The target was MutT from Cytophagales, an 8-oxo-dGTP pyrophosphatase of the NUDIX family. Its site spanned helix, strand and loop residues, with many glutamates and several arginines. The binder was an antibody Fv.

Target sequence: MMEELIPKLKARLKSGLPGDVAHQKMTPRLINGNRVRMKNSQTPRKGAVLVLLYQDADRWHFPLIQRPSYEGVHSGQMALPGGRMEPEDQNLIDTALRETHEEIGVPAANVEVLGQLSEFMVTASNHLVLPVVGYSPHKPSFTPDPREVAEVIRAPLDQLLNKDHLKEKEIEASGGFRLHSPYFELNDKVVWGATAMMLSEFVHILEDLT

Starting Fv: VH: QVQLQESGPGLVKPSETLSLTCTVSGFTKDNARNHWVRQAPGKGLEWLGVILPGAPTRYNTPFTSRLTISVDTSKNQFSLKLSSVTAADTAVYYCARKQSKGPIHWGQGTLVTVSS VL: EIVLTQSPDFQSVTPKEKVTITCRASQSVDDRLHWYQQKPDQSPKLLIKHASTLESGIPSRFSGSGSGTDFTLTINSLEAEDAATYYCQQYQALPLTFGQGTKLEIK

Predicted complex (target, then binder):
């Protein structure tokens, strides 16, 4: 990983973001037809997620969580820590920090906010999501909430950037749909869908720094 | 297994300060929302305010000048002070604690009567 | 602030009947509405969260529906123990607000 990542990343996040160009690289496709386009006439709910960078043994990591198995659009998938905006939040950055604290036990005071990625529309759940990029100067100690988190994964940033970890496969989605999807293989977990699309933008930004 | 218990004086004189403490026991985290709610005799529920880590305390509008909510993490307690009370402040006072997608826990309530 | 108006204020009902209680919000609360049951001298008890999700340990005769501004609590086949006051509560915006309550009595 390049030296001085945090100052360079913070500066880069103030510039133009690639957005949909990066998102499209990780978009799943329906196997037996055209790409499904879902339109929702209701105003989307607002949410935020956190890409929390930290070092452990001179390697960069960020946490991902596996959601508990239950009925819902995100059941069992790998996700960034985060959630829906609550009325107590002053802004979506506060949403990302509050949800991260609630889900995996990282206090907001331990996070330096570096910036944000492009807003991302998660059509399956009708959420407009702000990905926030943060930095923890010390390796966090995670205390996952079992109601929201089945497992916390410490994803190595070098795996996210390694083309050997970018793969494709058929995935069976809810309702019996078959999808052909690119995914990131991070610590033997399959990261696909909205999480992978947002991380694709993060990858694009990191590659600009090299 | 989280339990909440309100404590404090049951009788307060007009113009004085009503002071209550909610003691939290059982397994807890320091990242939950702590609320105060009251109910005048024979009336409905009225939300008073909320405190949570890393955010400003929020109060219901009529109480912003009279109400203070605070937390003592070393004792697993959070508190309510309501100044300049009148008979209209006579109510059962409840504390409640909510984690994001966890259950909400209520105390059993404590009646505070404002009378001379 | 968001005003919640319940209907009816009071209802006397026979056991085994179906009961419907409505809650109307003065502006959209999306799905951010809870239903509580309160018996005399007890704290409120959460029945339905997020408009339609049954809380753990609550009998399946209770159900909730609605979104936006119009919400319904349904009790299918009323039991004698369901005599209580019922409140809707929104958490879309501060201040958090409750409906005025609906008192159910058993005939």

All structures and binding outcomes were computed, and none was measured. The prefixes H: and L: mark the binder's heavy and light chains, unprefixed residues belong to the target, and numbering is sequential along each chain. Each variant was built on the reference, the best design so far, and its mutations were kept only if it ranked higher.

The first variant, L:L94I, altered a CDR-L3 leucine that rested against Pro87 and Glu88 in a target loop. The change was predicted to destabilize binding. Isoleucine reached only Pro87, and H:Leu52 also lost touch with Glu88. Branching nearer the backbone probably suited this loop less well.

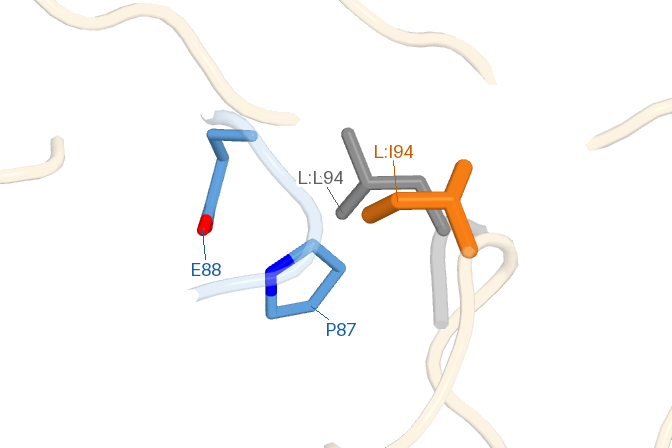
L:L94I beside Pro87 and Glu88, with the old side chain gray, the new one orange and target residues blue. The close-ups each come from a single predicted structure, whose polar contacts are dashed; the text follows the consensus of the predictions, so the two can differ.

H:N31T + L:D30L replaced a CDR-H1 asparagine lying against His101 and Glu102, and a CDR-L1 aspartate salt-bridged to Arg45 and Arg84. Modelled with the target, this variant seemed much the same as a binder. Threonine kept both contacts, while leucine gave up the salt bridges and lay against Thr43 and Arg45. Neighboring L:Asp31 may have sufficed to pair with the arginines.

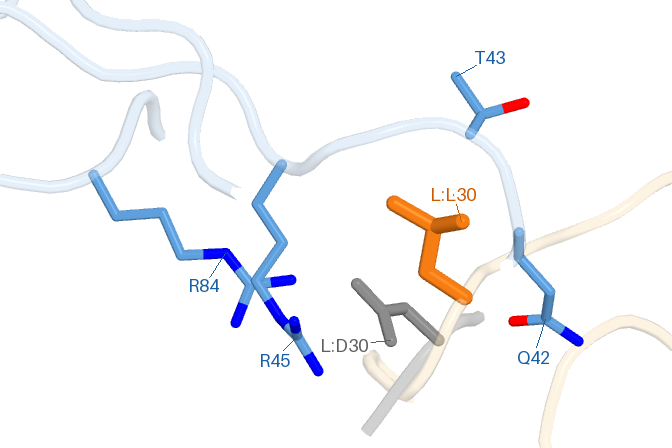
L:D30L with Gln42, Thr43, Arg45 and Arg84.

In H:S100F + L:R32K, the original CDR-H3 serine had hydrogen-bonded to Glu102. The CDR-L1 arginine had leaned on Arg84, bonded to the Met85 backbone and paired with Glu86. Once both mutations were made, the predicted interaction was severely undermined. The complex could not be modelled reliably, so neither phenylalanine's bulk nor the loss of arginine's guanidinium group could be singled out.

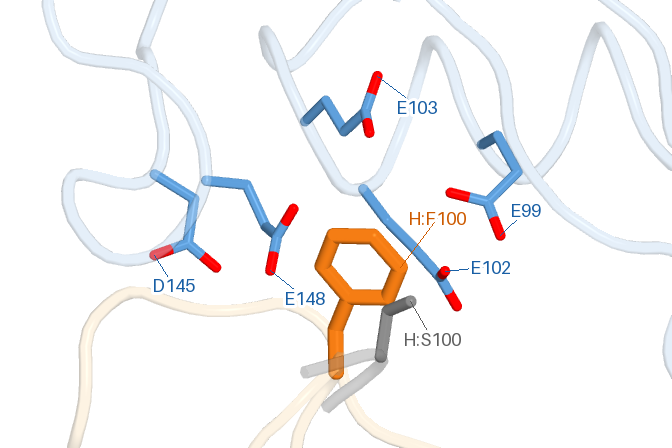
H:S100F with Glu99, Glu102, Glu103, Asp145 and Glu148.

H:N31S shortened the asparagine that touched the helix at His101 and Glu102. With serine in the sequence, expected affinity was essentially unchanged. Both contacts survived. Elsewhere, a new salt bridge from H:Lys101 to Glu148 perhaps offset the loss of the H:Asp30 hydrogen bond to His101 and the H:Leu52 contact with Glu88.

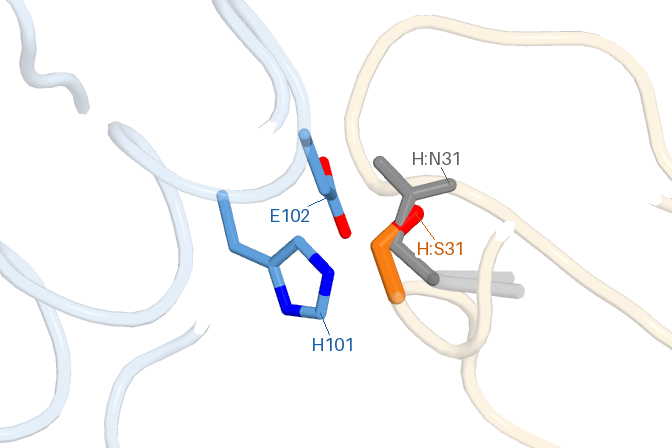
H:N31S beside His101 and Glu102.

H:R33K + H:P56K changed a CDR-H1 arginine, which bridged Glu88 and Glu102 near the like charge of Arg98, and a CDR-H2 proline that touched Gln90. Relative to the reference, the pair greatly strengthened the predicted association and was carried forward. H:Lys33, still near Arg98, lay along Glu88 and paired with both it and Glu86, which L:Arg32 released. H:Lys56 made no lasting target contact. Rearranged salt bridges or a loop freed of proline might have helped, but the two effects were not separated.

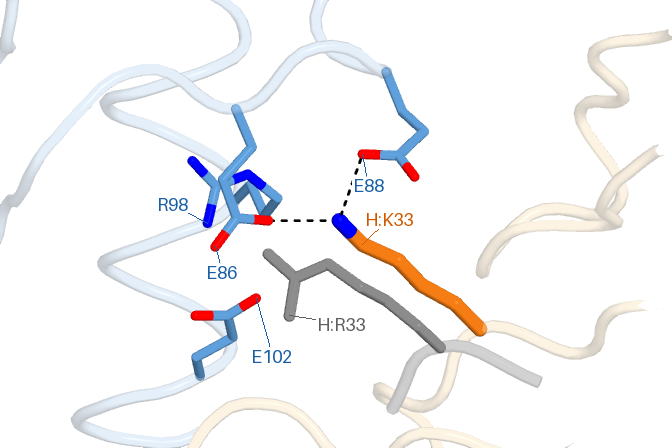
H:R33K among Glu86, Glu88, Arg98 and Glu102.

H:S100H put a ring in place of the serine bonded to Glu102. The computed effect on binding was destabilizing. Histidine hydrogen-bonded to Glu99, Glu102 and Glu148, but H:Lys101 lost its salt bridge to Glu99. The larger side chain apparently competed with its charged neighbor, at a cost the extra hydrogen bonds did not repay.

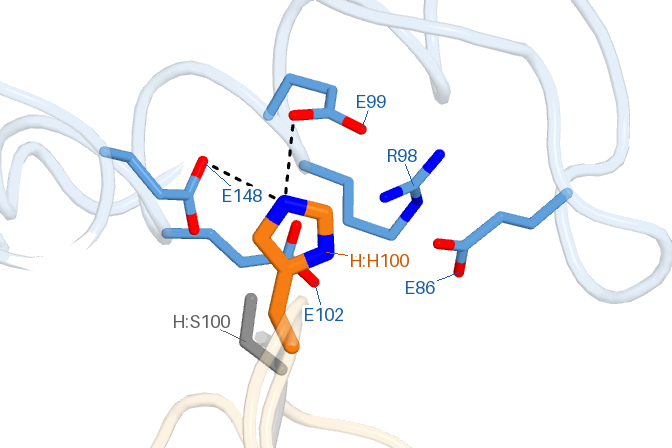
H:S100H with Glu86, Arg98, Glu99, Glu102 and Glu148.

L:A93I enlarged a CDR-L3 alanine that only grazed Pro87. In the modelled complex, the variant appeared to bind about as well as the reference. Isoleucine made similarly little contact, suggesting that its added hydrophobic surface went unused.

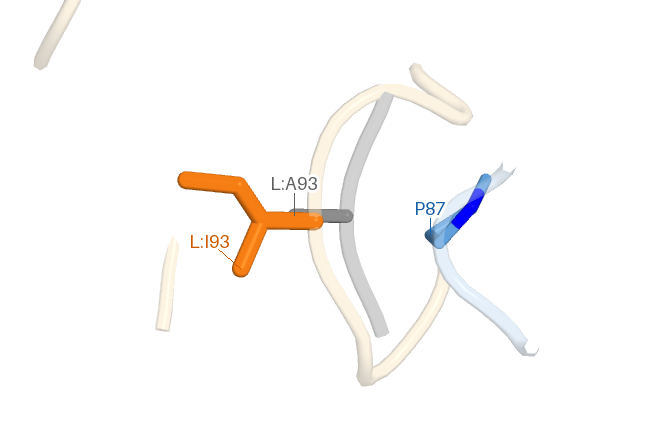
L:A93I beside Pro87.

H:S100G removed the serine side chain, and with it the hydroxyl available to Glu102. Once this mutation was made, the predicted interaction was strengthened, and the variant became the reference. Glycine scarcely met Glu102, so direct contacts did not explain the gain. Extra room or backbone freedom may have helped H:Lys101 settle among the glutamates, consistent with the poorer histidine and phenylalanine variants.

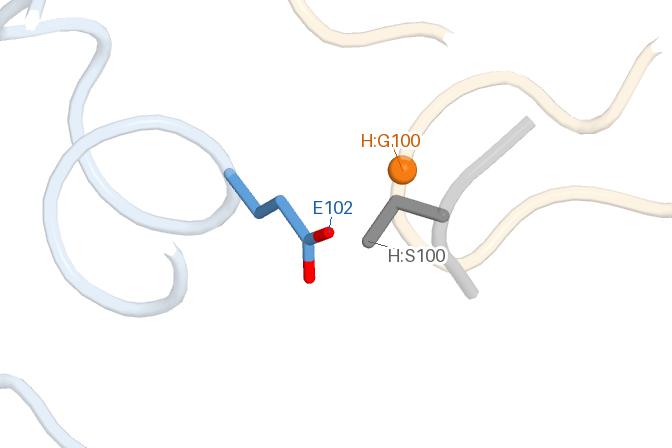
H:S100G beside Glu102.

H:K33R restored arginine where lysine paired with Glu86 and Glu88. With arginine back, computed affinity hardly moved, and lysine stayed. Arginine kept both partners and added Glu102, while L:Leu94 lost Glu88. Either cation apparently served. This hinted that H:P56K had mattered in the earlier pair, although H:Gly100 had since changed the background.

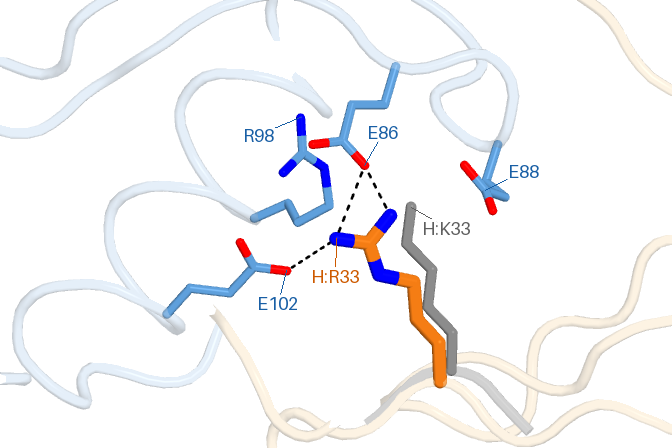
H:K33R among Glu86, Glu88, Arg98 and Glu102.

L:D31A + L:A93S removed a CDR-L1 carboxylate paired with Arg45 and Arg84 and added a hydroxyl to the alanine skimming Pro87. Relative to the reference, the modelled association was about the same. L:Ala31 had no stable target contact, and L:Ser93 stayed at the fringe. Each of the adjacent light-chain aspartates had now been removed without evident cost, possibly because the other covered the same arginines.

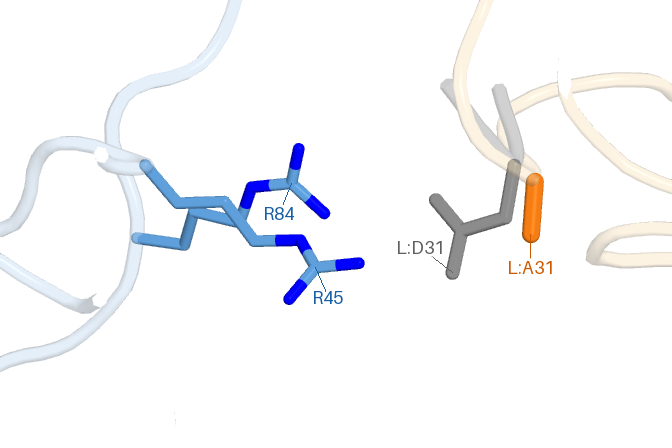
L:D31A with Arg45 and Arg84.

H:N31D placed a negative charge where asparagine met His101 and Glu102. The prediction was neutral for binding. Aspartate held both contacts, as threonine and serine had, so this position seemed to accept various small polar residues.

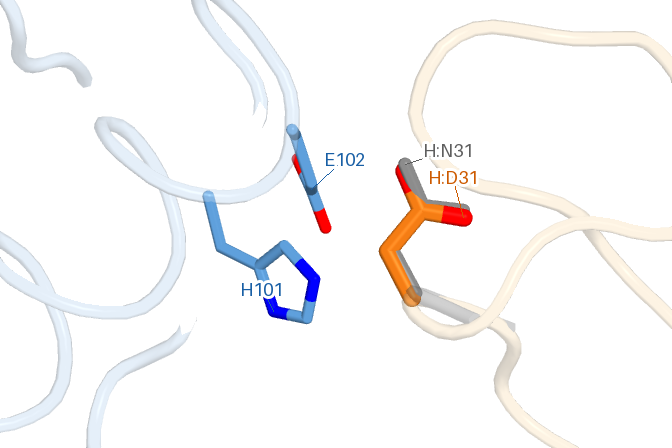
H:N31D beside His101 and Glu102.

H:K29Q + H:P53F changed two peripheral residues, a CDR-H1 lysine brushing Asp145 and a CDR-H2 proline brushing His101. Modelled in complex, the variant seemed a weaker binder. Glutamine found no steady partner, while phenylalanine settled against His101 and Pro107. That added packing did not explain the decline, which might have reflected lost positive charge or lost loop rigidity.

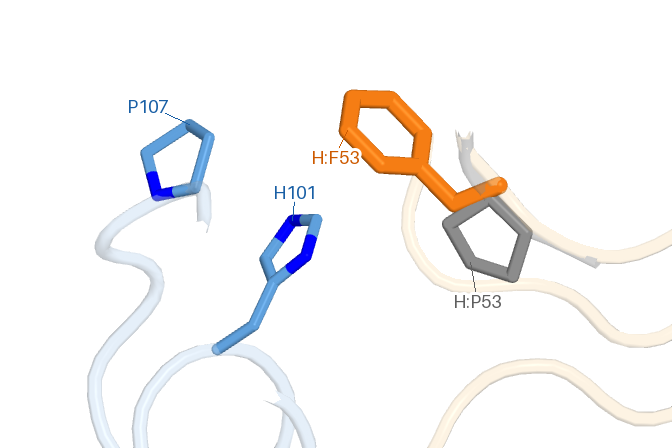
H:P53F with His101 and Pro107.

H:D30R + H:K33H replaced the CDR-H1 aspartate hydrogen-bonded to His101 and the lysine bridging Glu86 and Glu88. Once both were made, the computed interaction was badly undermined. H:Arg30 made no persistent contact, and H:His33 touched Glu88 without a salt bridge, although L:Arg32 regained Glu86. Histidine, being mostly uncharged, was probably a poor substitute for lysine, but the lost His101 bond could also have contributed.

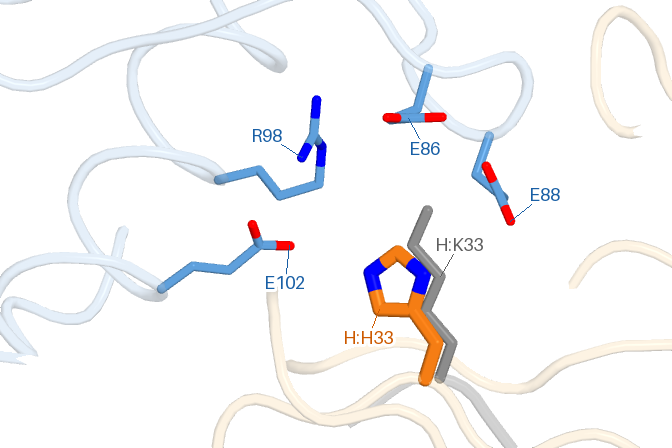
H:K33H among Glu86, Glu88, Arg98 and Glu102.

H:L52F exchanged the CDR-H2 leucine resting on Glu88 for an aromatic residue. With phenylalanine in the sequence, expected affinity was much lower. The ring still met Glu88, but H:Lys33 no longer packed there and H:Arg58 lost its hydrogen bond to the Glu88 backbone. New contacts formed at His101 and Glu102 without compensating. The ring probably crowded the side chains gathered around Glu88.

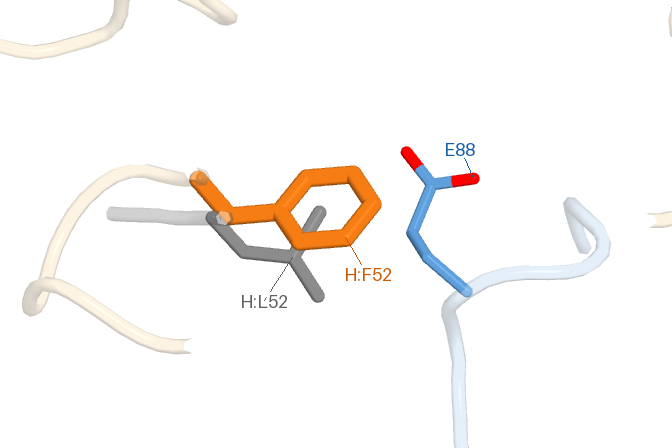
H:L52F beside Glu88.

H:G102R + L:D31E altered a CDR-H3 glycine at the edge of Arg147 and lengthened an aspartate paired with Arg45 and Arg84. Relative to the reference, the pair did not appreciably alter the predicted association. L:Glu31 preserved both salt bridges. H:Arg102 paired with Asp145 but also lay against Arg147, so attraction and repulsion may have cancelled.

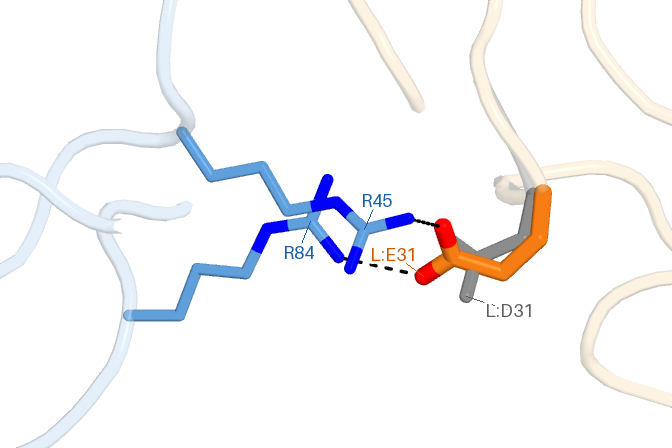
L:D31E with Arg45 and Arg84.

The best design overall carried H:R33K + H:P56K + H:S100G and was predicted to bind far better than the start.

Final Fv: VH: QVQLQESGPGLVKPSETLSLTCTVSGFTKDNAKNHWVRQAPGKGLEWLGVILPGAKTRYNTPFTSRLTISVDTSKNQFSLKLSSVTAADTAVYYCARKQGKGPIHWGQGTLVTVSS VL: EIVLTQSPDFQSVTPKEKVTITCRASQSVDDRLHWYQQKPDQSPKLLIKHASTLESGIPSRFSGSGSGTDFTLTINSLEAEDAATYYCQQYQALPLTFGQGTKLEIK

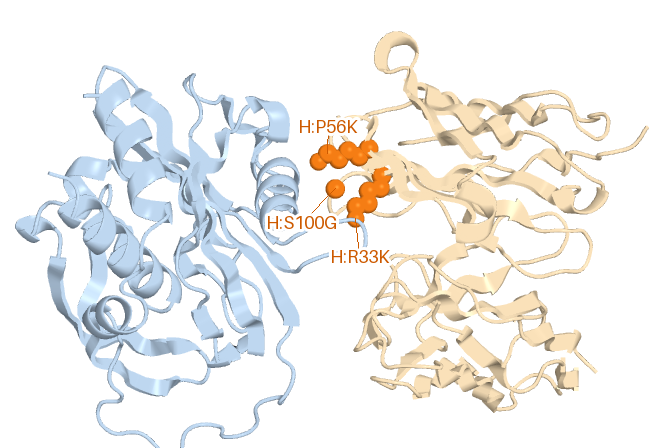
The final complex, with the target pale blue, the binder pale orange and the side chains changed by H:R33K + H:P56K + H:S100G as orange spheres.

The predictions favored a binder fitted closely around the loop from Glu86 to Glu88. That meant lysine or arginine at H:33 for the glutamates, leucines at H:52 and L:94 for packing, and backbone hydrogen bonds from H:Arg58 to Glu88 and from L:Arg32 to neighboring Met85. Along the helix, they favored glycine at H:100, beside an H:Lys101 paired with Glu99 and Glu102, with H:Asp30 bonded to H is101 and a small polar residue at H:31. Lysine at H:56 accompanied the largest gain, though without a clear role.

Acidic residues at L:30 and L:31 complemented Arg45 and Arg84, and either appeared dispensable while the other remained. The predictions argued against bulky rings at H:52 or H:100, isoleucine at L:94, and giving up the H:33 charge together with H:Asp30. Added contacts counted for little when they displaced those of a neighbor.